Mutations at the interface of a nanobody and a Terrilactibacillus amidotransferase

A glutamate on a strand of the target, cradled by the nanobody's CDR2 loop, was the landmark of this site. The target was an amidotransferase from Terrilactibacillus. Every structure and every effect on binding described here was predicted by computation, not measured.

Target sequence: MKVHIIQHVPYESPGLIEDWCHENNHALEIIKQYESDQAPNVEDVEFLVIMGGPMNIYEDNRYPWLTKEKELISDCILQGKNVFGVCLGAQLIADTLGSKIYQNKEKEIGWFPIQKCTDLNVTDHIPQELMVLHWHGDTFTLPDKATRLFESEVCENQGFIYDKHVIGLQFHVEMTEENLKEIVKHSQAEFQEKGDYIQTEQEIMKFTIPKENKTFLFGLLDKMVRK

Starting nanobody: EVQLQESGGGLVQAGGSLRLSCAASGSGVRIFMMGWYRQAPGKQREVVAVIARLGTTNYVDSVKGRFTISRDNAKNTVYLQMNSLKPEDTAVYYCNVRYKRGRAGEEWGKGTLVTVSS

Predicted structure:
Amino acid sequence: MKVHIIQHVPYESPGLIEDWCHENNHALEIIKQYESDQAPNVEDVEFLVIMGGPMNIYEDNRYPWLTKEKELISDCILQGKNVFGVCLGAQLIADTLGSKIYQNKEKEIGWFPIQKCTDLNVTDHIPQELMVLHWHGDTFTLPDKATRLFESEVCENQGFIYDKHVIGLQFHVEMTEENLKEIVKHSQAEFQEKGDYIQTEQEIMKFTIPKENKTFLFGLLDKMVRK
Amino acid sequence: EVQLQESGGGLVQAGGSLRLSCAASGSGVRIFMMGWYRQAPGKQREVVAVIARLGTTNYVDSVKGRFTISRDNAKNTVYLQMNSLKPEDTAVYYCNVRYKRGRAGEEWGKGTLVTVSS
Repeated sequence: MKVHIIQHVPYESPGLIEDWCHENNHALEIIKQYESDQAPNVEDVEFLVIMGGPMNIYEDNRYPWLTKEKELISDCILQGKNVFGVCLGAQLIADTLGSKIYQNKEKEIGWFPIQKCTDLNVTDHIPQELMVLHWHGDTFTLPDKATRLFESEVCENQGFIYDKHVIGLQFHVEMTEENLKEIVKHSQAEFQEKGDYIQTEQEIMKFTIPKENKTFLFGLLDKMVRK
Repeated sequence: EVQLQESGGGLVQAGGSLRLSCAASGSGVRIFMMGWYRQAPGKQREVVAVIARLGTTNYVDSVKGRFTISRDNAKNTVYLQMNSLKPEDTAVYYCNVRYKRGRAGEEWGKGTLVTVSS
């Protein structure tokens, strides 16, 4: 399958998603919005992946590519393409589906559990509880006709599925050790904030990345491709 | 408020084992994550292991394979089984809980000393 990955900043790279493409012989094109304004034609896309980033999705005037990216996402959804978004990518998908993006009452930064909300075939390989990396201050309303997949103690909408082929996850399961080092390096200001759901840099960096994150991700992506 | 009662510290020879325990008490709280942290003399407090409500764990690399964290939800108690202890494991060990009672909160124990002799 041909996979197009949209990456918004150098330090939020595809991680394990790139590994998944290589291990399964999927054709991969990474589109770096910070280097080029070129985007694929929707007709050439089979699977669109949208990575995270530090932007607010409503800053189209500051980041003009946001408007075109939202159009591409909307077109992919309408044409029945596979669409998968991580963090900012999930918020962009939710926005194109009519959701509101707003500040969550608790900022989540670090390793915290998520809970599975429903049992679907696409998530049947995923345990009821999983330790995942969080790095967000905003959240989204659940898109109309979407199903909530995951929640955390302080964030009700951690993941959703729309129309069987569109999945957004507010959290990260794609992290490698290199990716984690890069996001920590470029996000130092956030450790100055106080919150019960903000871990220290030492906590974040010293934990072993859970192997279950890879099993979660690869199983989910495999099921999206096989539909 | 959540109250924490730690036990199980002491002096042990290198290669030995200890089991730490920490009981959490308090009415109307939901404890969703428990953990152990440690602070060696002259160093910052560092995470050792955490465990979520349904038993999901995470460990730092330096203790993985030697330490096992577990919890008993009926007793709101977290344990740390420490095997193959090394002098580098010498520290004050702190229990930590993250909970919800209306709003989210965090509480620390007073610590229990573990000394590993060479």

Numbering runs sequentially along each chain, without an antibody scheme. Residues named here above 110 are the target's, and the rest are the nanobody's. The glutamate was E129. Elsewhere, CDR1 met E153, CDR3 lay against F112 and Y197, and the framework and CDR2 covered the stretch from Q202 to T208. Each mutant was built on and compared with the best design so far, called the reference.

The first mutation, L54I in CDR2, was computed to be unfavorable. Like leucine, isoleucine rested against the target's E129 and hydrogen-bonded to it through the backbone, and it also reached Q128. These contacts did not explain the loss.

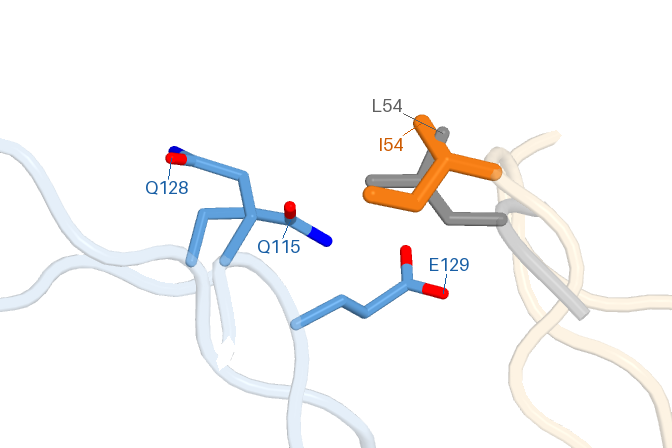
L54I near Q115, Q128 and E129, with the old side chain gray, the new one orange and target residues blue. The close-ups each come from a single predicted structure, whose polar contacts are dashed; the text goes by what most predictions agree on, which may be fewer bonds.

G105L in CDR3 left predicted stability about the same. Glycine had only grazed the target's D196, and the larger leucine did no more, so the starting design remained the reference.

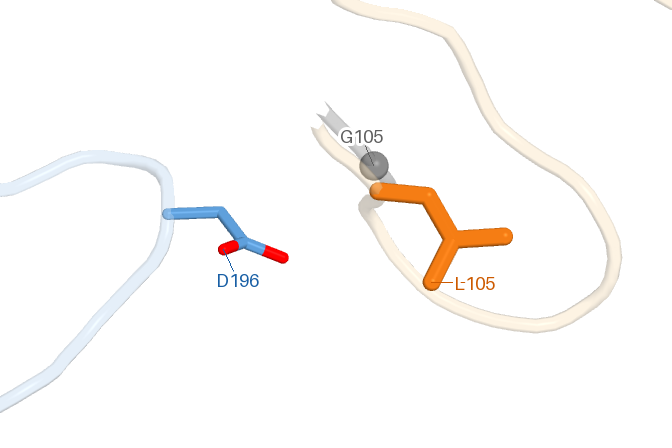
G105L beside the target's D196.

F32K in CDR1 was predicted to destabilize the complex. Phenylalanine had leaned on the target's E153 and Y197, whereas lysine kept only E153 and formed no salt bridge with it. The ring's contact with Y197 was probably worth more than a positive charge here.

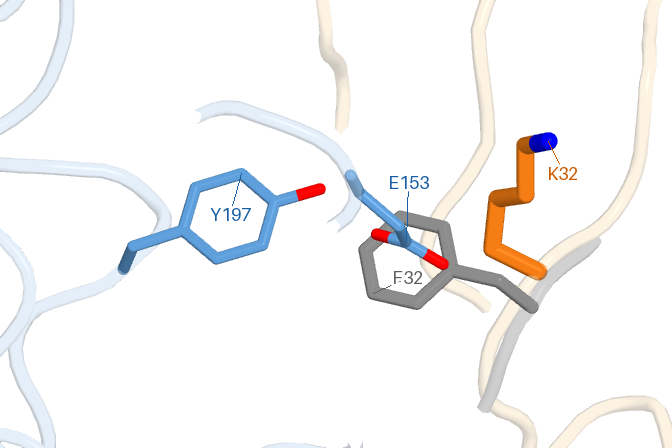
F32K with the target's E153 and Y197.

R103K in CDR3 was computed to be roughly neutral and was not kept. The swap preserved the charge, and neither side chain made lasting contact with the target.

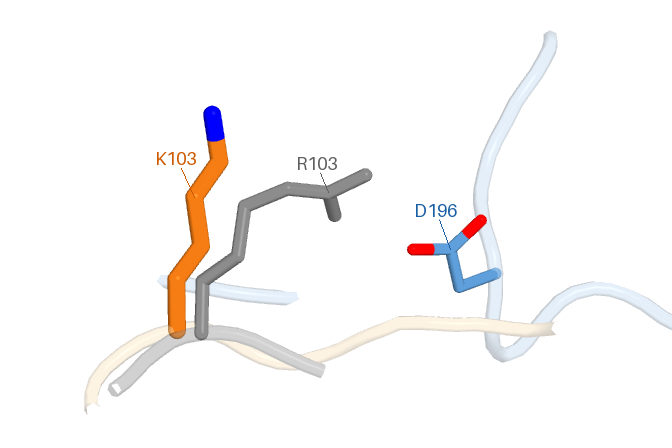
R103K and the target's D196.

R101G, also in CDR3, was predicted to stabilize the complex, and this mutant became the reference. Neither residue engaged the target consistently, but the nanobody's nearby Y99 gained a backbone hydrogen bond to Y197. Glycine's flexibility may have let the loop settle more closely.

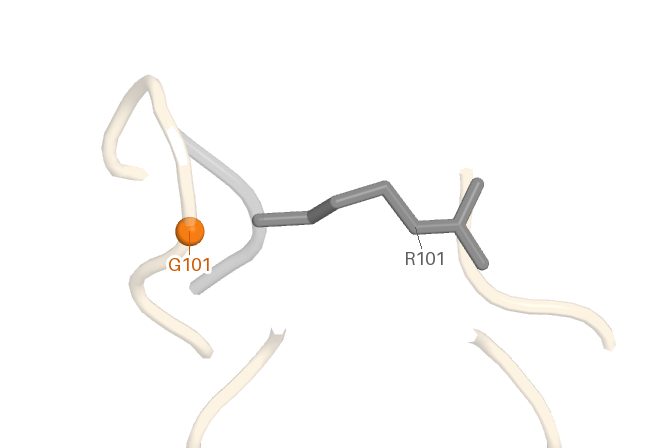
R101G, with no target residue near enough to be drawn.

R98F in CDR3 was computed to be strongly unfavorable. Arginine had lain against the target's F112 and hydrogen-bonded to the backbone of D196. A phenyl ring cannot make that bond, but the mutant could not be placed reliably on the target, so the cause remained uncertain.

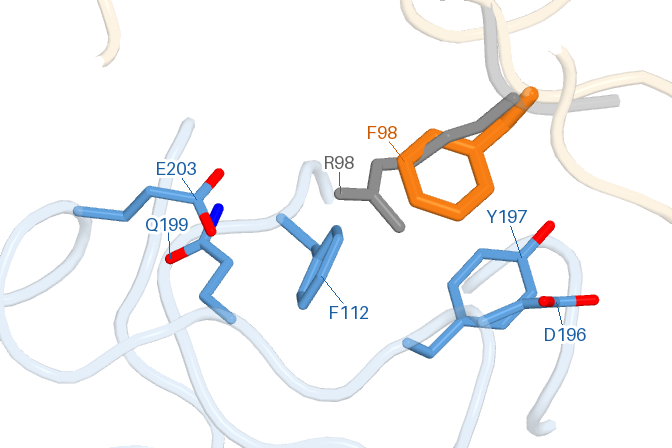
R98F laid onto the earlier design's pose, near the target's F112, D196, Y197 and E203.

The combination R30D+V50W+G55K was predicted to destabilize the complex greatly. In CDR1, aspartate replaced a salt bridge to the target's E153 with two negative charges close together. In CDR2, tryptophan still met F207, while lysine lost glycine's backbone hydrogen bond to E129. The bond from Y99 to Y197 also disappeared. Charge repulsion was a plausible contributor, though no mutation was tested separately.

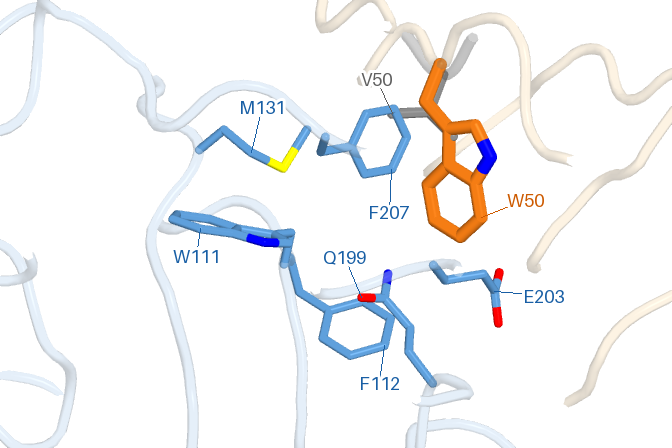
V50W among target residues including F112, M131 and F207.

Within CDR2, R53N+G55N+N58T was computed to be unfavorable. Position 53 kept its backbone hydrogen bond to the target's E129, but position 55 lost its own. Threonine at 58 stayed against F207 without asparagine's bond to the T208 backbone. Either missing bond could have mattered.

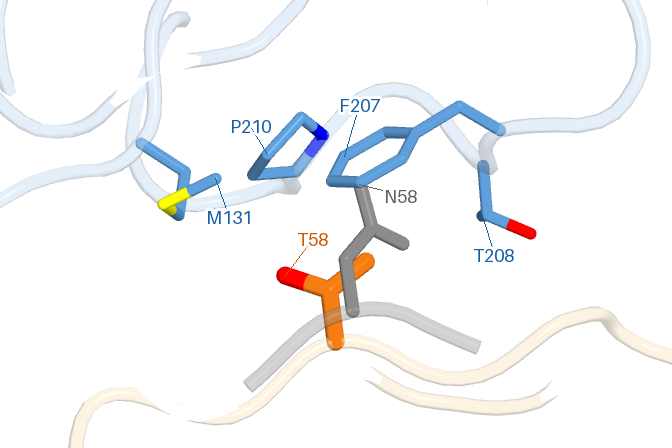
N58T with the target's M131, F207, T208 and P210.

For L54P, the prediction was a large destabilization. Leucine had touched the target's Q128 and E129, with a backbone hydrogen bond to the latter, and the mutant yielded no trustworthy arrangement of the complex. Proline restricts the backbone and lacks an amide hydrogen, which may have disrupted this turn.

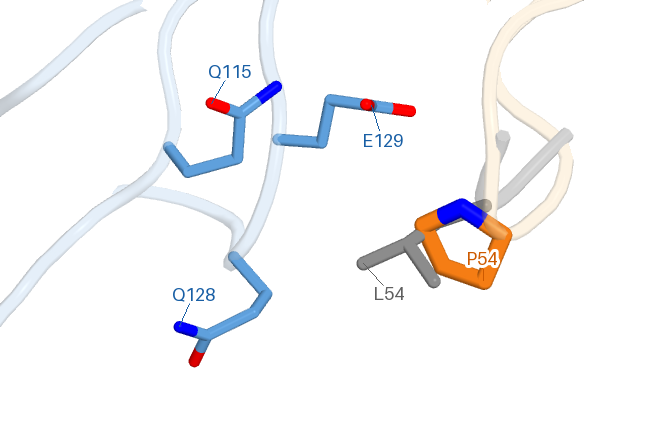
L54P near the target's Q115, Q128 and E129.

G105F made little difference to computed stability and was set aside. Like glycine, phenylalanine only brushed the target's D196 and Y197, although Y99 lost its backbone bond to Y197. As with leucine, bulk here seemed tolerated but unrewarded.

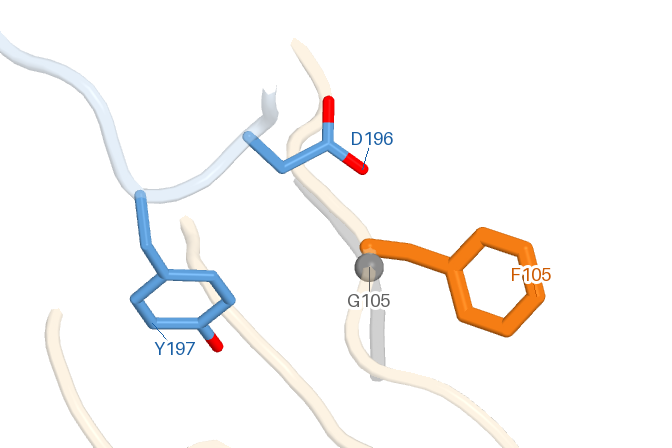
G105F beside the target's D196 and Y197.

V50A in CDR2 was computed to be favorable and was carried forward. Alanine still touched the target's F207. The nanobody's V47 gained a backbone hydrogen bond to Q202 and Y59 paired its backbone with that of T208, while E46 lost a salt bridge to K206. A smaller side chain may have let this face sit closer to the target.

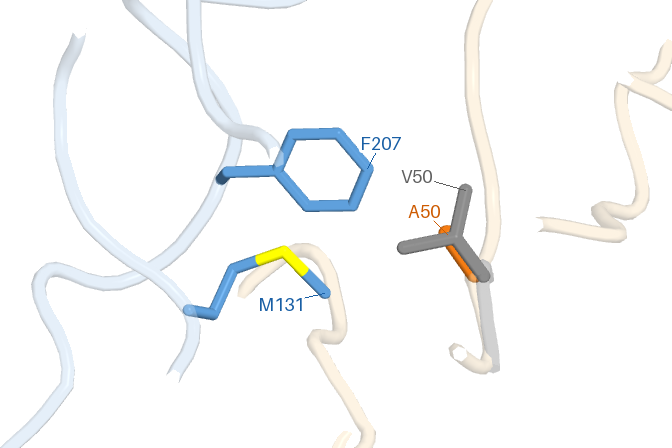
V50A with the target's M131 and F207.

On this new reference, R98F was predicted to destabilize the complex severely. Arginine had still been touching the target's F112 and bonding to the D196 backbone. The mutant had no dependable placement from which to read new contacts.

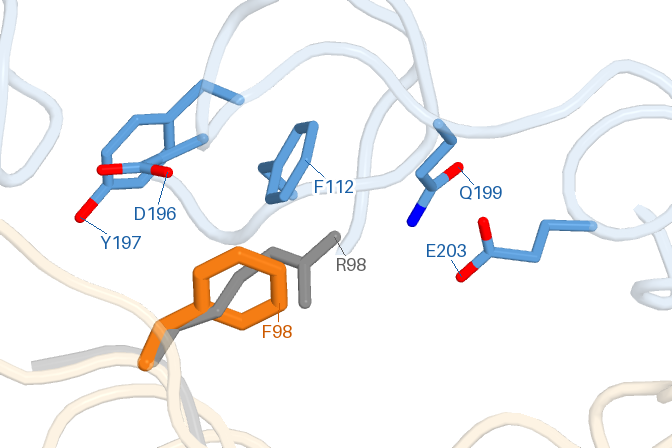
R98F overlaid on the earlier design's pose, with the target's F112, D196, Y197 and E203.

R53S+T56V+E106P was predicted to stabilize the complex and became the reference. In CDR2, serine lost a backbone hydrogen bond to the target's E129. Valine gave up threonine's side-chain bond to E129 but kept the backbone one and added contact with L130 and M131. In CDR3, proline removed a negative charge from beside the target's D196.

Elsewhere in the nanobody, F32 reached F112, N58 reached M131 and R98 bonded to the G195 backbone. Meanwhile R30 lost its salt bridge, A52 its contact with E129 and A104 its contact with Y197. Better nonpolar packing and relief of repulsion were both reasonable explanations, but the mutations could not be credited individually.

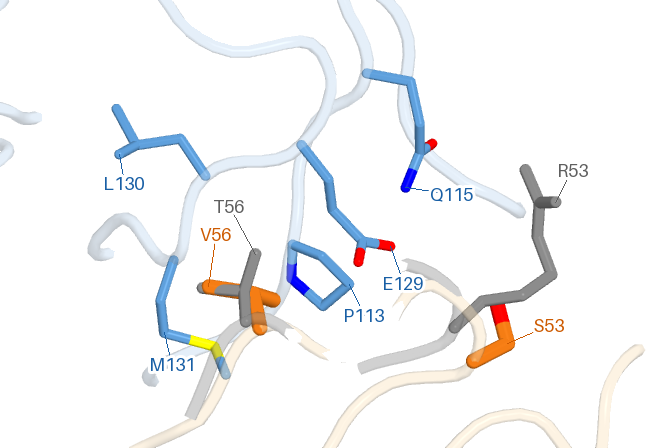
T56V and R53S near target residues including E129, L130 and M131.

R98F, made on this background, was computed to be favorable and was kept. Here arginine had touched the target's F112 and D196, bonded to the backbones of G195, D196 and I198, and formed a salt bridge with E203. Phenylalanine instead nestled against the aromatic F112 and Y197. The nanobody's R30 regained its salt bridge, M33 met M131 and A52 returned to E129, while F32 left F112, N58 left M131 and Y99 lost a backbone bond to D196.

The same mutation had twice been strongly unfavorable in the predictions, so the preceding three mutations evidently changed what position 98 could accept. Perhaps P106 reshaped CDR3, though no mutant isolated that effect.

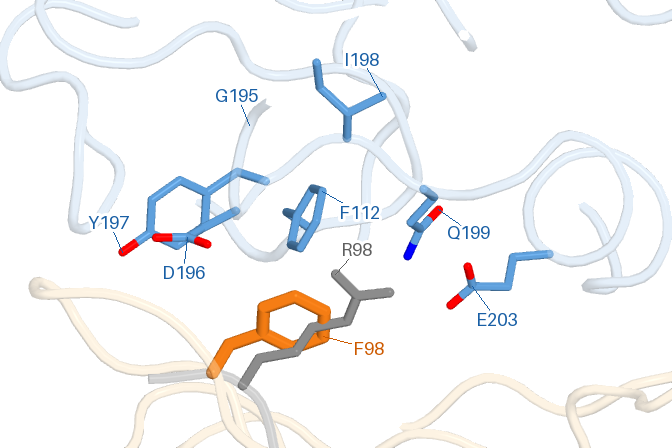
R98F among target residues including F112, D196, Y197 and E203.

L54I, repeated on the updated reference, was predicted to be strongly destabilizing. Leucine had retained its contacts with the target's Q128 and E129, whereas the isoleucine mutant could not be positioned with confidence. Branching next to the backbone may suit this turn poorly, which would fit the earlier, milder loss too.

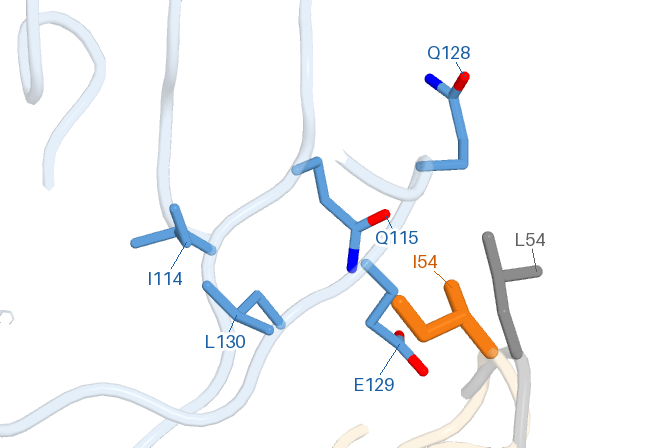
L54I laid onto the earlier design's pose, near the target's Q115, Q128, E129 and L130.

A large unfavorable change was computed for V56T+F98S+K100R. Valine had rested on the target's E129 and M131 and phenylalanine on F112 and Y197, while lysine had only skimmed E153 and Y197. No reliable complex emerged. Losing nonpolar surface in both CDR2 and CDR3 was one possible reason.

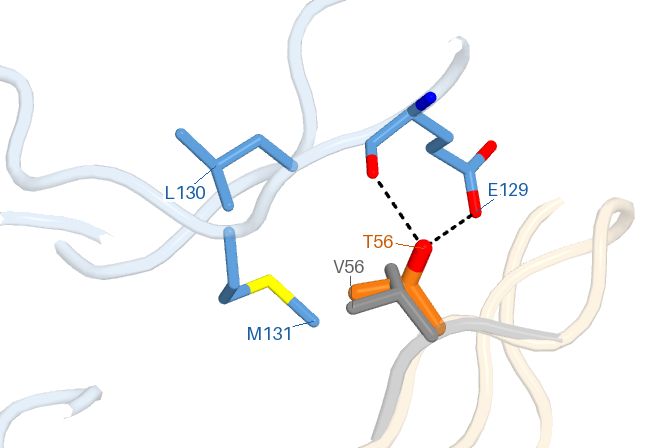
V56T with the target's E129, L130 and M131.

L54Y+N58Y+Y59L in CDR2 was predicted to destabilize the complex sharply. In the reference, L54 had engaged the target's Q128 and E129, N58 had touched F207, and both N58 and Y59 had hydrogen-bonded to T208. The new tyrosines might have crowded the interface, but the mutant's position was too uncertain to tell.

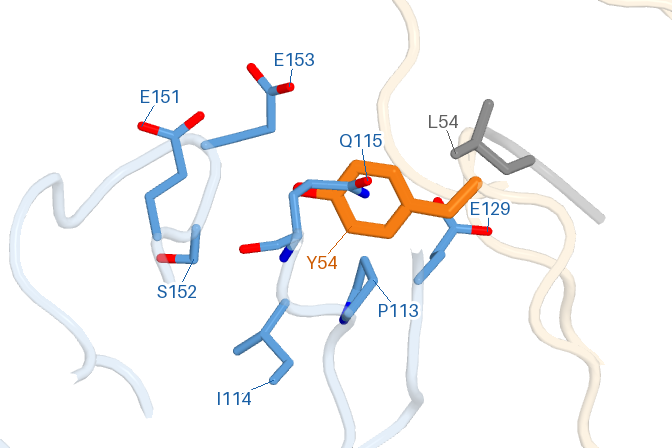
L54Y laid onto the earlier design's pose, near target residues including P113, Q115, E129 and E153.

The best design overall therefore carried V50A+R53S+T56V+R98F+R101G+E106P. It was predicted to form a far more stable complex than the starting nanobody, with a confidently modelled interface.

Final nanobody: EVQLQESGGGLVQAGGSLRLSCAASGSGVRIFMMGWYRQAPGKQREVVAAIASLGVTNYVDSVKGRFTISRDNAKNTVYLQMNSLKPEDTAVYYCNVFYKGGRAGPEWGKGTLVTVSS

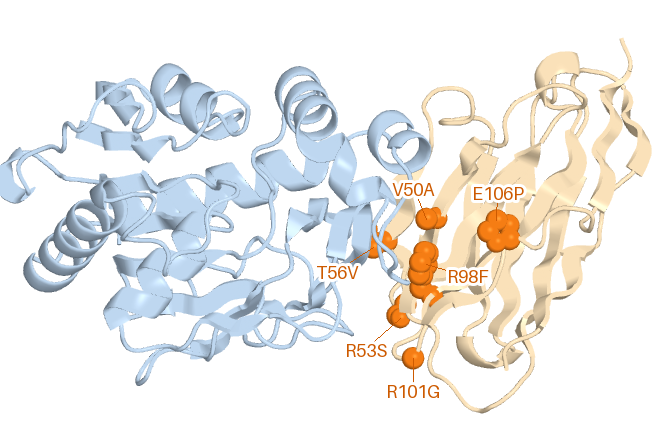
The whole final complex, with the target pale blue, the nanobody pale orange and side chains that differ from the start as orange spheres.

Against this target, the predictions favored a CDR2 turn that offered E129 backbone hydrogen bonds from positions 53 to 56, with leucine at 54. They favored a small alanine at 50 against F207, in a design where N58, Y59 and D61 bonded to T208 and Y37 to E203. The aromatic patch of F112 and Y197 was best served by phenylalanines at 32 and 98, the latter only once S53, V56 and P106 were present; before that, arginine at 98 fared much better. Glycine was preferred at 101, and the best design kept a positive R30 opposite E153.

The predictions disfavored isoleucine or proline at 54 and lysine at 32, and were indifferent to the changes tried at 103 and 105. Less certainly, since the evidence came from combined mutations, they argued against replacing G55 or N58, adding bulk at 50, and placing acidic side chains beside the target's E153 or D196.